How does a protein grip a surface that is rich in water-loving carboxylates, yet broken up by glycine backbone and a few greasy side chains? That is the problem posed by this site on the DNA mimic protein DMP19 C-terminal domain-containing protein from Bacteroidales. Our binder is a nanobody, numbered sequentially along its chain, as is the target. All structures and binding effects here are computed with a model, not measured.

Target: MKEVKMDDKVLQMAAEKGYDEFVSTITQAILNAIGGELNGENMAQLNADQITLLAYHYLYEEVMEGGFVQLIHNGLGSFIFLNPTGKAFREWGLQELFKILGKTHRLYSKYHAEIERDCDDETFMAMYEQFAEFDEFDEQFVENEELFTRQIARYVDHHLDHFVVIAHE

Starting nanobody: ELQLVESGGGLVQAGGSLTVSCAASGFTIRRGSMHWSRQAPGKERELVATISSRGSIYYADTVKGRFTISRDNAKNTLYLQMNSLKPEDTAMYYCARIDYASFFEVYWGQGTQVTVSG

This is the structural model for those sequences.
Amino acid sequence: MKEVKMDDKVLQMAAEKGYDEFVSTITQAILNAIGGELNGENMAQLNADQITLLAYHYLYEEVMEGGFVQLIHNGLGSFIFLNPTGKAFREWGLQELFKILGKTHRLYSKYHAEIERDCDDETFMAMYEQFAEFDEFDEQFVENEELFTRQIARYVDHHLDHFVVIAHE
Amino acid sequence: ELQLVESGGGLVQAGGSLTVSCAASGFTIRRGSMHWSRQAPGKERELVATISSRGSIYYADTVKGRFTISRDNAKNTLYLQMNSLKPEDTAMYYCARIDYASFFEVYWGQGTQVTVSG
């Protein structure tokens, strides 16, 4: 497991600002420790909980910016839908996210090859109308994202040594 | 076919500057993260700088403050501007792409040699 060192004061200040800041601070610490971005070579340095947190990071960033269509177009569908990521979220207590991902997985299986094709921006923007079945799940994610972030923060707080090593000065 | 072609390497004096480029074909660089790595003779390849699909940037401590990674999505090209070069920066510089769809597989270019004398 990659040792991700975190200053206790920095973490306490992030927690005081709220769930979003707590989660993002730990997520960013993990990313920085592996060189800023997950890849196939550094993934082996991370444990399952660290990888699950990064999966939430990618899921959140992509869906909040451009929905599941964008997430799939950018190639993240296999990481999110074809791994035990949904089961891990369920084990962390994110029942509604698990349900959203399960239903969206059906659409991913049906449409991913077409959505994943490299194309120009005009063709990509047309995909939102072509694959509008994803809109429902984008909306469900957005409506529940504060709940999801709170649930993620709770799990991370209770299992902090799975994610970071606290450095005391 | 997917290709990454580095260029712009060469010989430069210590304290000088150089920009290397990586032209991408067969994919759009906006869709994934890219990075520069380097390998000096007899040493392991080391990460230099990363730019994510969303534009977040990371630098290795050994180059922070001296190197700047950037990309031009219209030209489908990744850049590394290297300033205040030192002899220890001498290496083959490789462009790489992280392909999320292939489960984060790293695709490498052929490299461009940077040699810092002095």

Each candidate is built on the reference, the best design so far. Swapped residues are always the binder's, and the residues they touch are the target's.

Would Thr28Ser + Ala101Leu give us a better binder? Thr28 in CDR1 hydrogen-bonds to Asp118, while Ala101 in CDR3 rests on Gly75, bonded backbone to backbone.

Result: Yes, a better binder is predicted, and it becomes the reference. Ser28 only grazes Asp118, while Leu101 keeps the Gly75 contacts and reaches Glu116. Binder Arg54 loses a hydrogen bond to the Glu61 backbone. Leucine's reach may help, though neither swap is isolated.

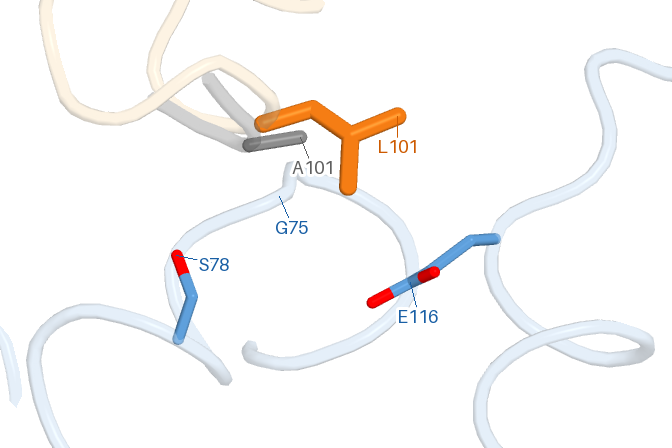
Ala101Leu beside Gly75, Ser78 and Glu116, with the old side chain gray, the new one orange and target residues blue. The close-ups each come from a single predicted structure, whose polar contacts are dashed; some don't hold up in repeat predictions, and the text doesn't count them.

How does Ser52Thr + Ile98Thr bind compared with the reference? Ser52 in CDR2 brushes Glu37, and Ile98 in CDR3 lies against Glu37 and Asn39.

Result: It is predicted to bind about as well, so the reference stays. Thr52 now presses on Glu37, while Thr98 keeps only Asn39. Binder Arg54 and Trp108 gain hydrogen bonds to the Glu61 backbone and Glu41, respectively. Gains and losses may cancel.

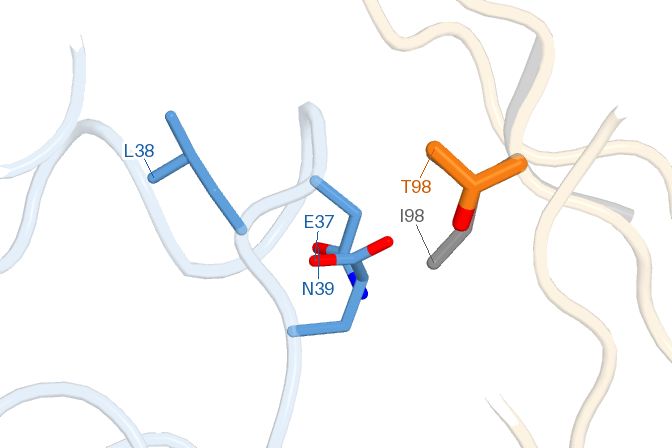
Ile98Thr beside target Glu37, Leu38 and Asn39.

Is it true that Arg31Thr + Ser53Asn would leave binding unaffected? Arg31 forms a salt bridge with Asp118 and hydrogen-bonds to the backbones of His73 and Glu116. Ser53 hardly meets Glu62.

Result: No, predicted binding drops sharply, and no reliable pose emerges. Short, neutral threonine probably cannot replace arginine's network, although Asn53 may contribute.

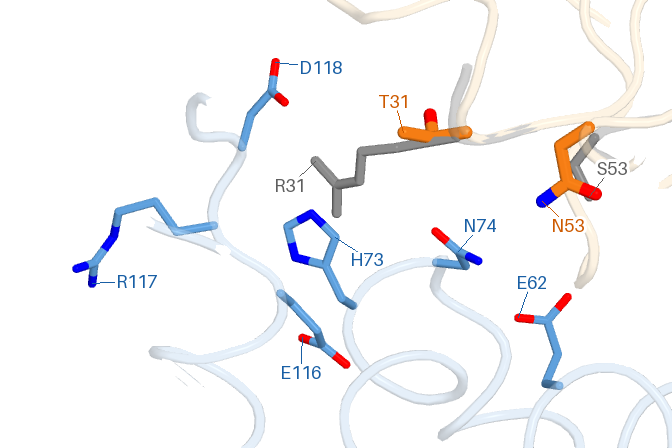
Arg31Thr + Ser53Asn laid onto the earlier pose, near target Glu62, His73, Glu116 and Asp118.

So if we introduce Tyr58Gln + Val106Thr, does binding go down? Binder Tyr58 covers Asn32, Gly35 and Gly36, and Val106 touches Asn39.

Result: Yes, it drops steeply in the model, which cannot place the binder with confidence. Glycines leave backbone open to a flat ring, so losing the tyrosine is a plausible cause.

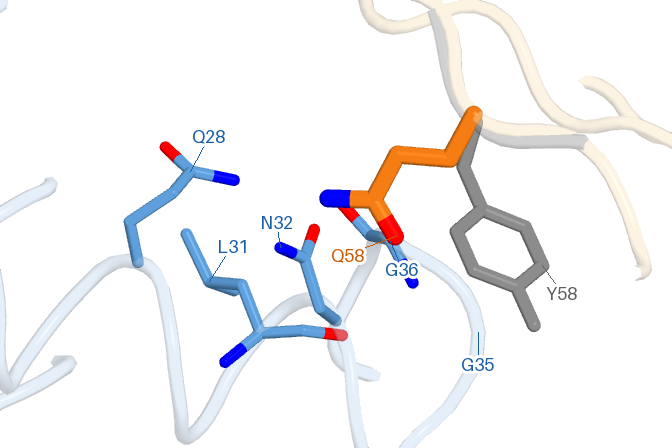
Tyr58Gln laid onto the earlier pose, near target Asn32, Gly35 and Gly36.

Would Ser52Thr + Glu105Lys improve on what we have? Ser52 skims Glu37, and Glu105 has no lasting target contact.

Result: Yes, the prediction is a better binder, and both swaps carry forward. Thr52 settles against Glu37, while Lys105 finds no steady partner. The added packing may help, as may a more positive charge near an acidic target.

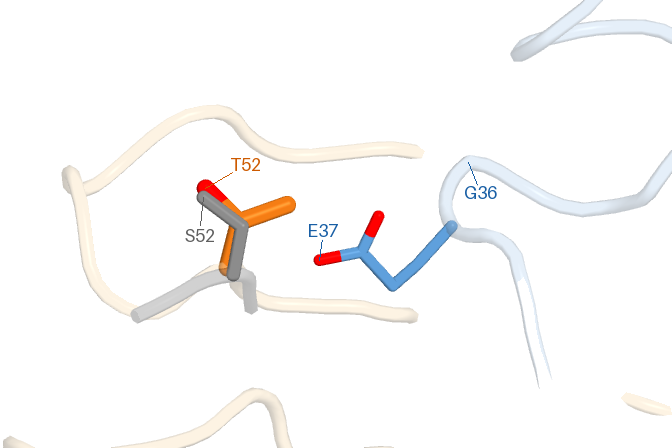
Ser52Thr beside target Gly36 and Glu37.

How does Ile57Leu + Ile98Thr compare with this reference? Ile57 makes no steady contact, while Ile98 leans on Glu37 and Asn39.

Result: It is predicted to bind more weakly. Leu57 also lacks a partner, and Thr98 gives up Glu37. That same loss accompanies an unchanged outcome earlier, so the contacts do not fully explain this one.

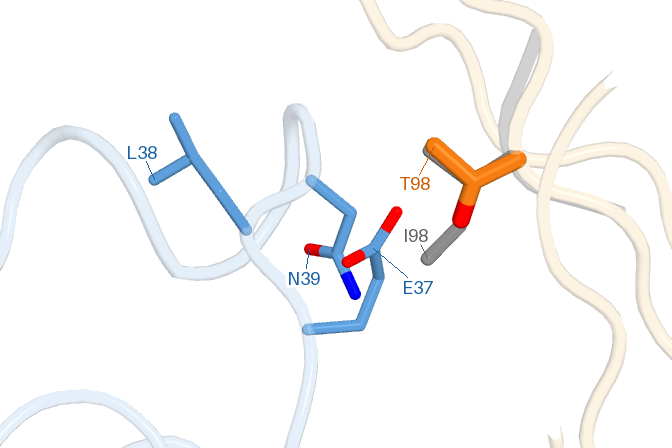
Ile98Thr with target Glu37, Leu38 and Asn39.

Would Ile98Thr + Phe104Leu leave binding as it is? Ile98 touches Glu37 and Asn39. Phe104 nestles among target Leu38, Asn39, Met43, Tyr58, Leu76 and Phe79, its backbone bonded to that of Gly40.

Result: No, computed binding falls far, with no dependable pose. Leucine probably underfills this largely hydrophobic pocket, though its effect is not separated from that of Thr98.

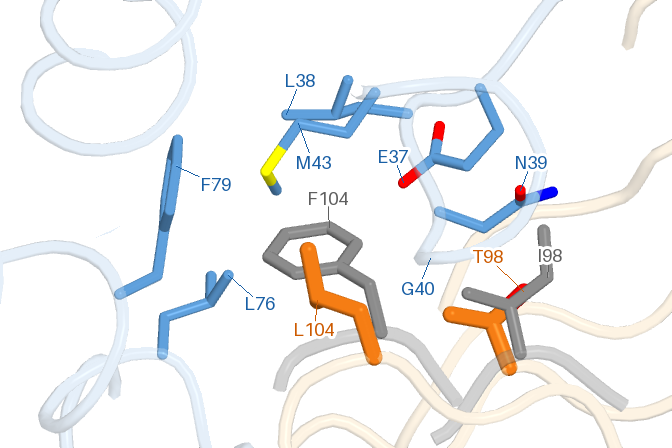
Phe104Leu + Ile98Thr among target Asn39, Met43, Leu76 and Phe79.

If we make Thr50Ile + Thr52Phe, does binding go down? Thr50 hydrogen-bonds to the Gly35 backbone, and Thr52 sits against Glu37.

Result: Yes, a large drop is predicted, and the pose is uncertain. Isoleucine has no hydroxyl for that bond, and phenylalanine may crowd the target loop.

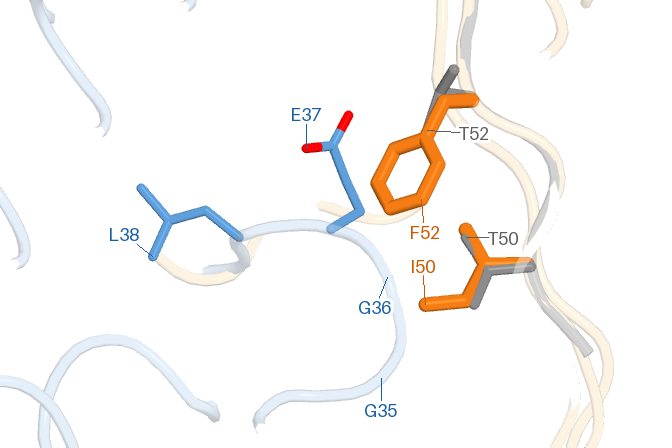
Thr50Ile + Thr52Phe laid onto the earlier pose, near target Gly35, Gly36 and Glu37.

Would ordering Arg54Asn + Tyr58His get us a better binder? Arg54 forms salt bridges with Glu61 and Glu65, and binder Tyr58 lies across Asn32, Gly35 and Gly36.

Result: No, a far worse one is predicted, without a trustworthy pose. Asparagine cannot supply the charge, and histidine's smaller ring may cover the glycines poorly.

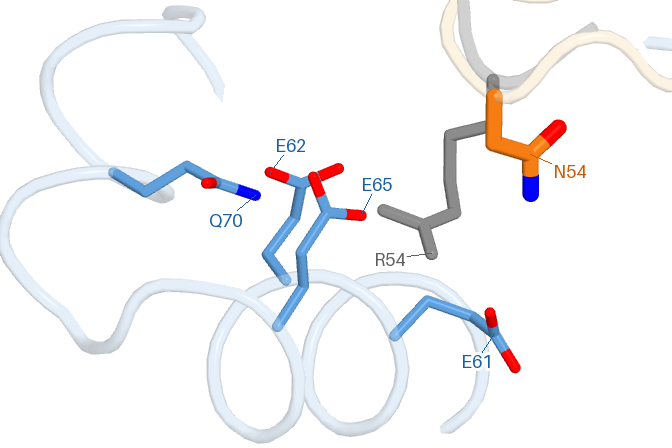
Arg54Asn laid onto the earlier pose, near target Glu61, Glu62 and Glu65.

How does Tyr58Asn + Tyr100Trp fare against the reference? Binder Tyr58 covers Asn32 and the glycine pair. Tyr100 hydrogen-bonds to Glu37 and lies against it, Gly75 and Leu76.

Result: It binds far more weakly in the model, and no clear pose forms. One swap removes a ring, while the other trades a hydroxyl for bulk. Either could be responsible.

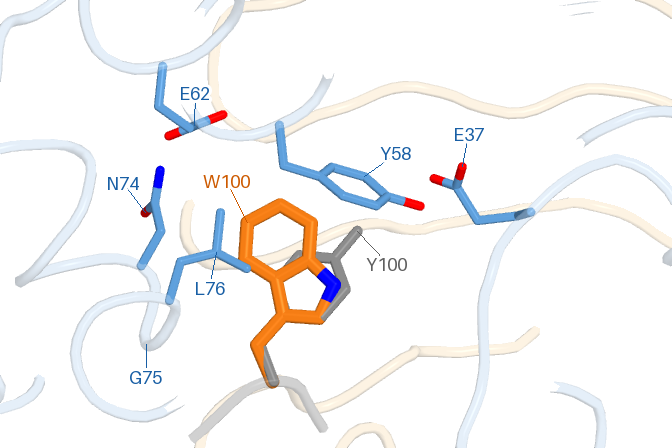
Tyr100Trp beside target Glu37, Gly75 and Leu76.

Is binding indifferent to Tyr58Asn + Ile98Thr? The tyrosine rests on Asn32, Gly35 and Gly36, and the isoleucine on Glu37 and Asn39.

Result: No, expected binding plunges, and the binder's placement is unresolved. Each candidate so far that replaces binder Tyr58 fares badly, which suggests the ring matters, though it never changes alone.

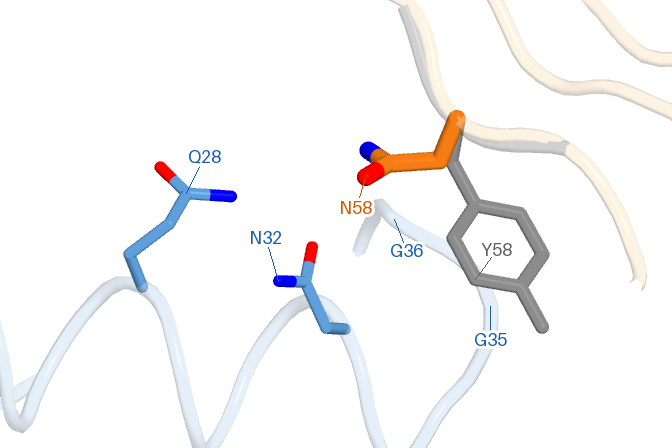
Tyr58Asn laid onto the earlier pose, near target Asn32, Gly35 and Gly36.

Does binding go down with Arg54Leu + Leu101Ala? Arg54 pairs with Glu61 and Glu65, and Leu101 touches Gly75 and Glu116.

Result: Yes, predicted binding drops. Leu54 still touches both glutamates, without salt bridges, and Ala101 bonds to the Gly75 backbone but misses Glu116. Binder Ser53 gains a hydrogen bond to Glu62, while binder Thr52 leaves Glu37. Lost charge and lost reach are both likely costs.

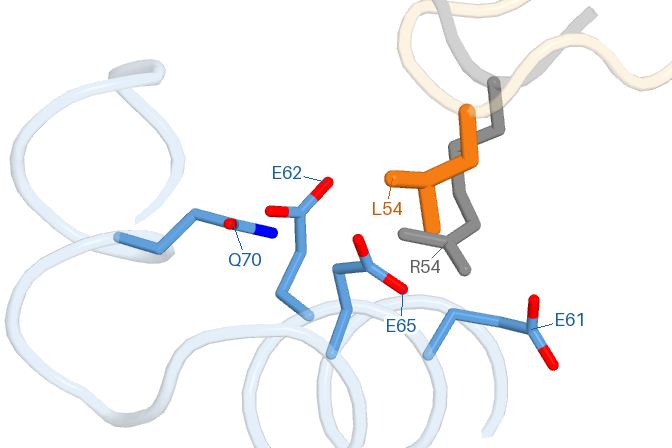
Arg54Leu beside target Glu61, Glu62 and Glu65.

Would Ile98Thr + Leu101Tyr make a better binder? Ile98 contacts Glu37 and Asn39, while Leu101 spans Gly75 and Glu116.

Result: No, a worse one is predicted. Tyr101 adds contact with His73 and Asn74 and hydrogen-bonds to the His73 and Gly75 backbones. Binder Arg30 gains a salt bridge to Asp118, but binder Thr98 and Ser33 lose Glu37, and binder Arg54 loses packing against Glu61. The larger ring may win local contacts by shifting the rest of the interface.

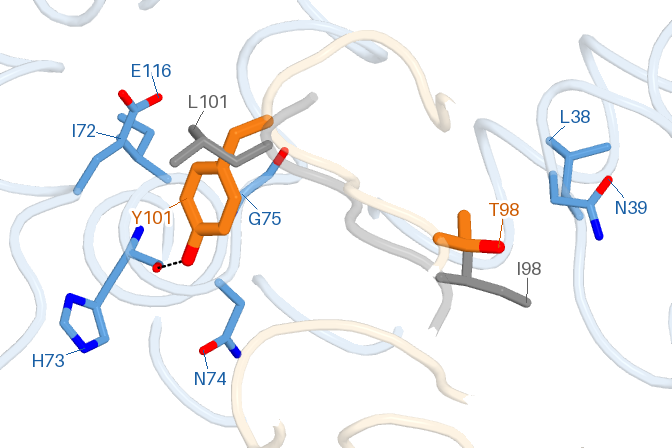
Leu101Tyr + Ile98Thr near target Asn39, His73, Gly75 and Glu116.

How does Ile98Thr + Val106Asp bind relative to the reference? Both old residues touch Asn39, with Ile98 also meeting Glu37 and Val106 meeting Glu41.

Result: It is predicted to bind far more weakly, with no credible pose. Aspartate would put a negative charge beside Glu41, so repulsion is a reasonable suspect.

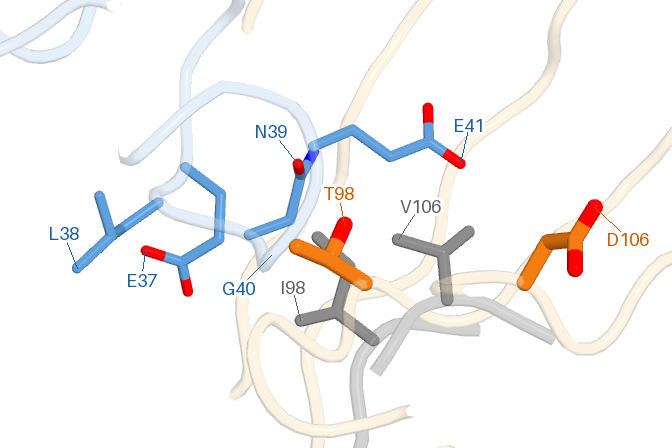
Ile98Thr + Val106Asp laid onto the earlier pose, near target Glu37, Asn39 and Glu41.

Is it true that Ile29Phe + Ile98Thr would leave binding unaffected? Ile29 in CDR1 has no steady target contact, and Ile98 lies on Glu37 and Asn39.

Result: No, predicted binding rises, and this candidate becomes the reference. Phe29 has no steady partner either, Thr98 keeps only Asn39, and binder Arg31 gains contact with Asn74. Phenylalanine may reshape or steady CDR1, but the contacts alone do not establish why the pair helps.

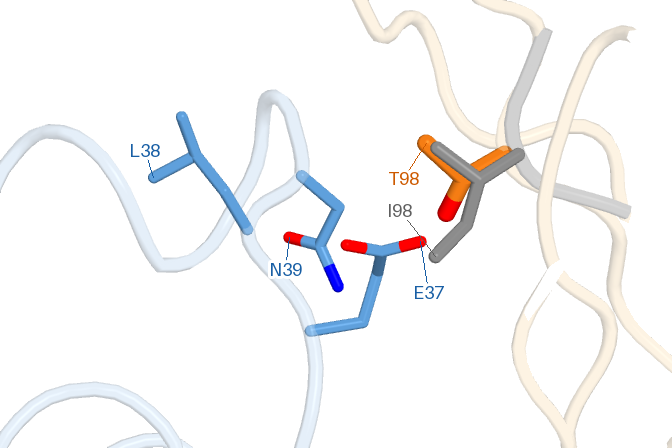
Ile98Thr next to target Glu37, Leu38 and Asn39.

So if we introduce Arg31Leu + Arg54Leu, does binding fall? Arg31 touches Asn74 and bonds to the His73 and Glu116 backbones. Arg54 now forms salt bridges with Glu61, Glu62 and Glu65.

Result: Yes, modelled binding falls heavily, leaving no reliable pose. Leucine side chains offer neither charge nor hydrogen bonds, probably a poor match for this acidic surface.

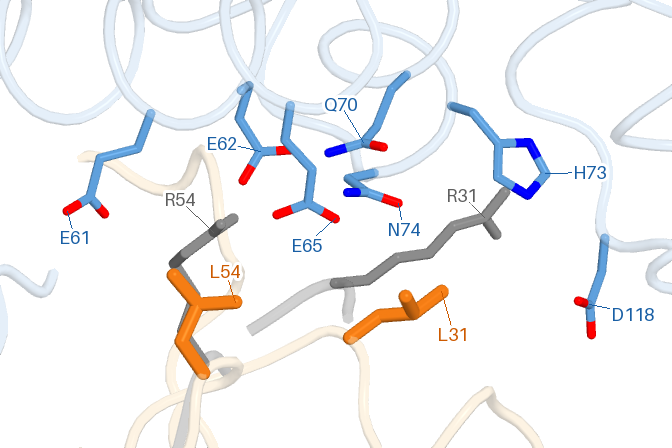
Arg31Leu + Arg54Leu laid onto the earlier pose, near target Glu61, Glu65, His73 and Asn74.

Would Tyr100Asn + Phe103Val give us a better binder? Tyr100 bonds to Glu37 and rests on Gly75 and Leu76, while Phe103 touches Ser78.

Result: No, the prediction is a far worse binder. Asn100 keeps Gly75 and finds hydrogen bonds to Ser78 and the Asn74 backbone, but loses Glu37 and Leu76. Val103 still touches Ser78, and binder Phe104 loses target Tyr58. New polar bonds apparently cannot make up for what the aromatic residues provide.

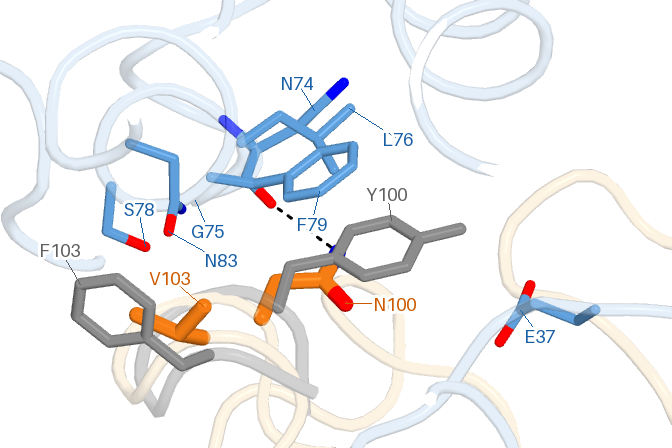
Tyr100Asn + Phe103Val near target Glu37, Asn74, Gly75, Leu76 and Ser78.

How does Tyr58Asn + Tyr100Phe compare with the reference? Binder Tyr58 covers Asn32, Gly35 and Gly36, and Tyr100 bonds to Glu37 while touching Gly75 and Leu76.

Result: It is expected to bind far more weakly. Asn58 hydrogen-bonds to Asn32 and still meets the glycines. Phe100 touches Glu37, Gly75 and Leu76 but makes no hydrogen bond, and binder Phe104 loses target Tyr58 and Leu76. The missing ring, missing hydroxyl and loosened pocket could each contribute.

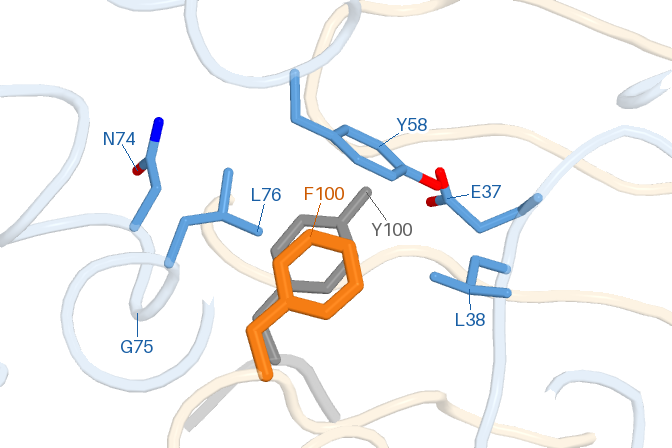
Tyr100Phe beside target Glu37, Gly75 and Leu76.

The best design overall therefore carries Thr28Ser + Ile29Phe + Ser52Thr + Ile98Thr + Ala101Leu + Glu105Lys. It is predicted to bind far better than the start, with a confidently modelled interface.

Final nanobody: ELQLVESGGGLVQAGGSLTVSCAASGFSFRRGSMHWSRQAPGKERELVATITSRGSIYYADTVKGRFTISRDNAKNTLYLQMNSLKPEDTAMYYCARTDYLSFFKVYWGQGTQVTVSG

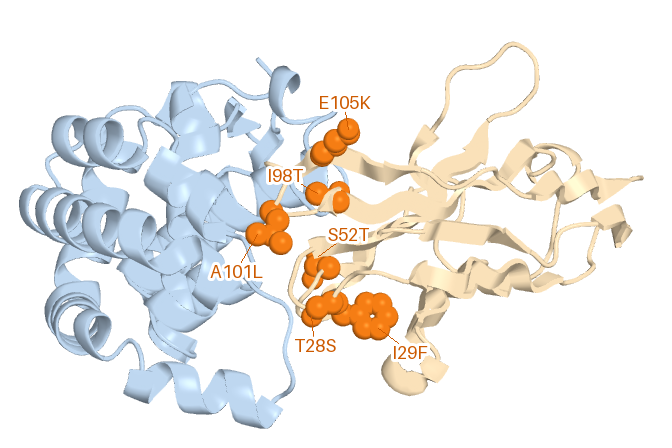
The final complex, with the target pale blue, the binder pale orange and side chains that differ from the start as orange spheres.

What, then, does this target want? The predictions favor arginines at binder positions 31 and 54, one bonding to target backbone and the other facing a glutamate cluster. They favor aromatic residues on the binder too: Tyr58 over the glycines, Tyr100 with its hydroxyl on target Glu37, and Phe104 in the hydrophobic pocket. Around these, they prefer threonines at binder positions 50 and 52, leucine over alanine or tyrosine at 101, and valine at 106. Binder Phe29 and Lys105 accompany gains without steady contacts, while Thr98 fares differently according to its partner swap.

Because the swaps come in pairs, these assignments remain inferences. With that caution, the predictions argue against removing the arginines, replacing those aromatic rings, crowding the target loop from Gly35 to Glu37, or placing an acid beside target Glu41.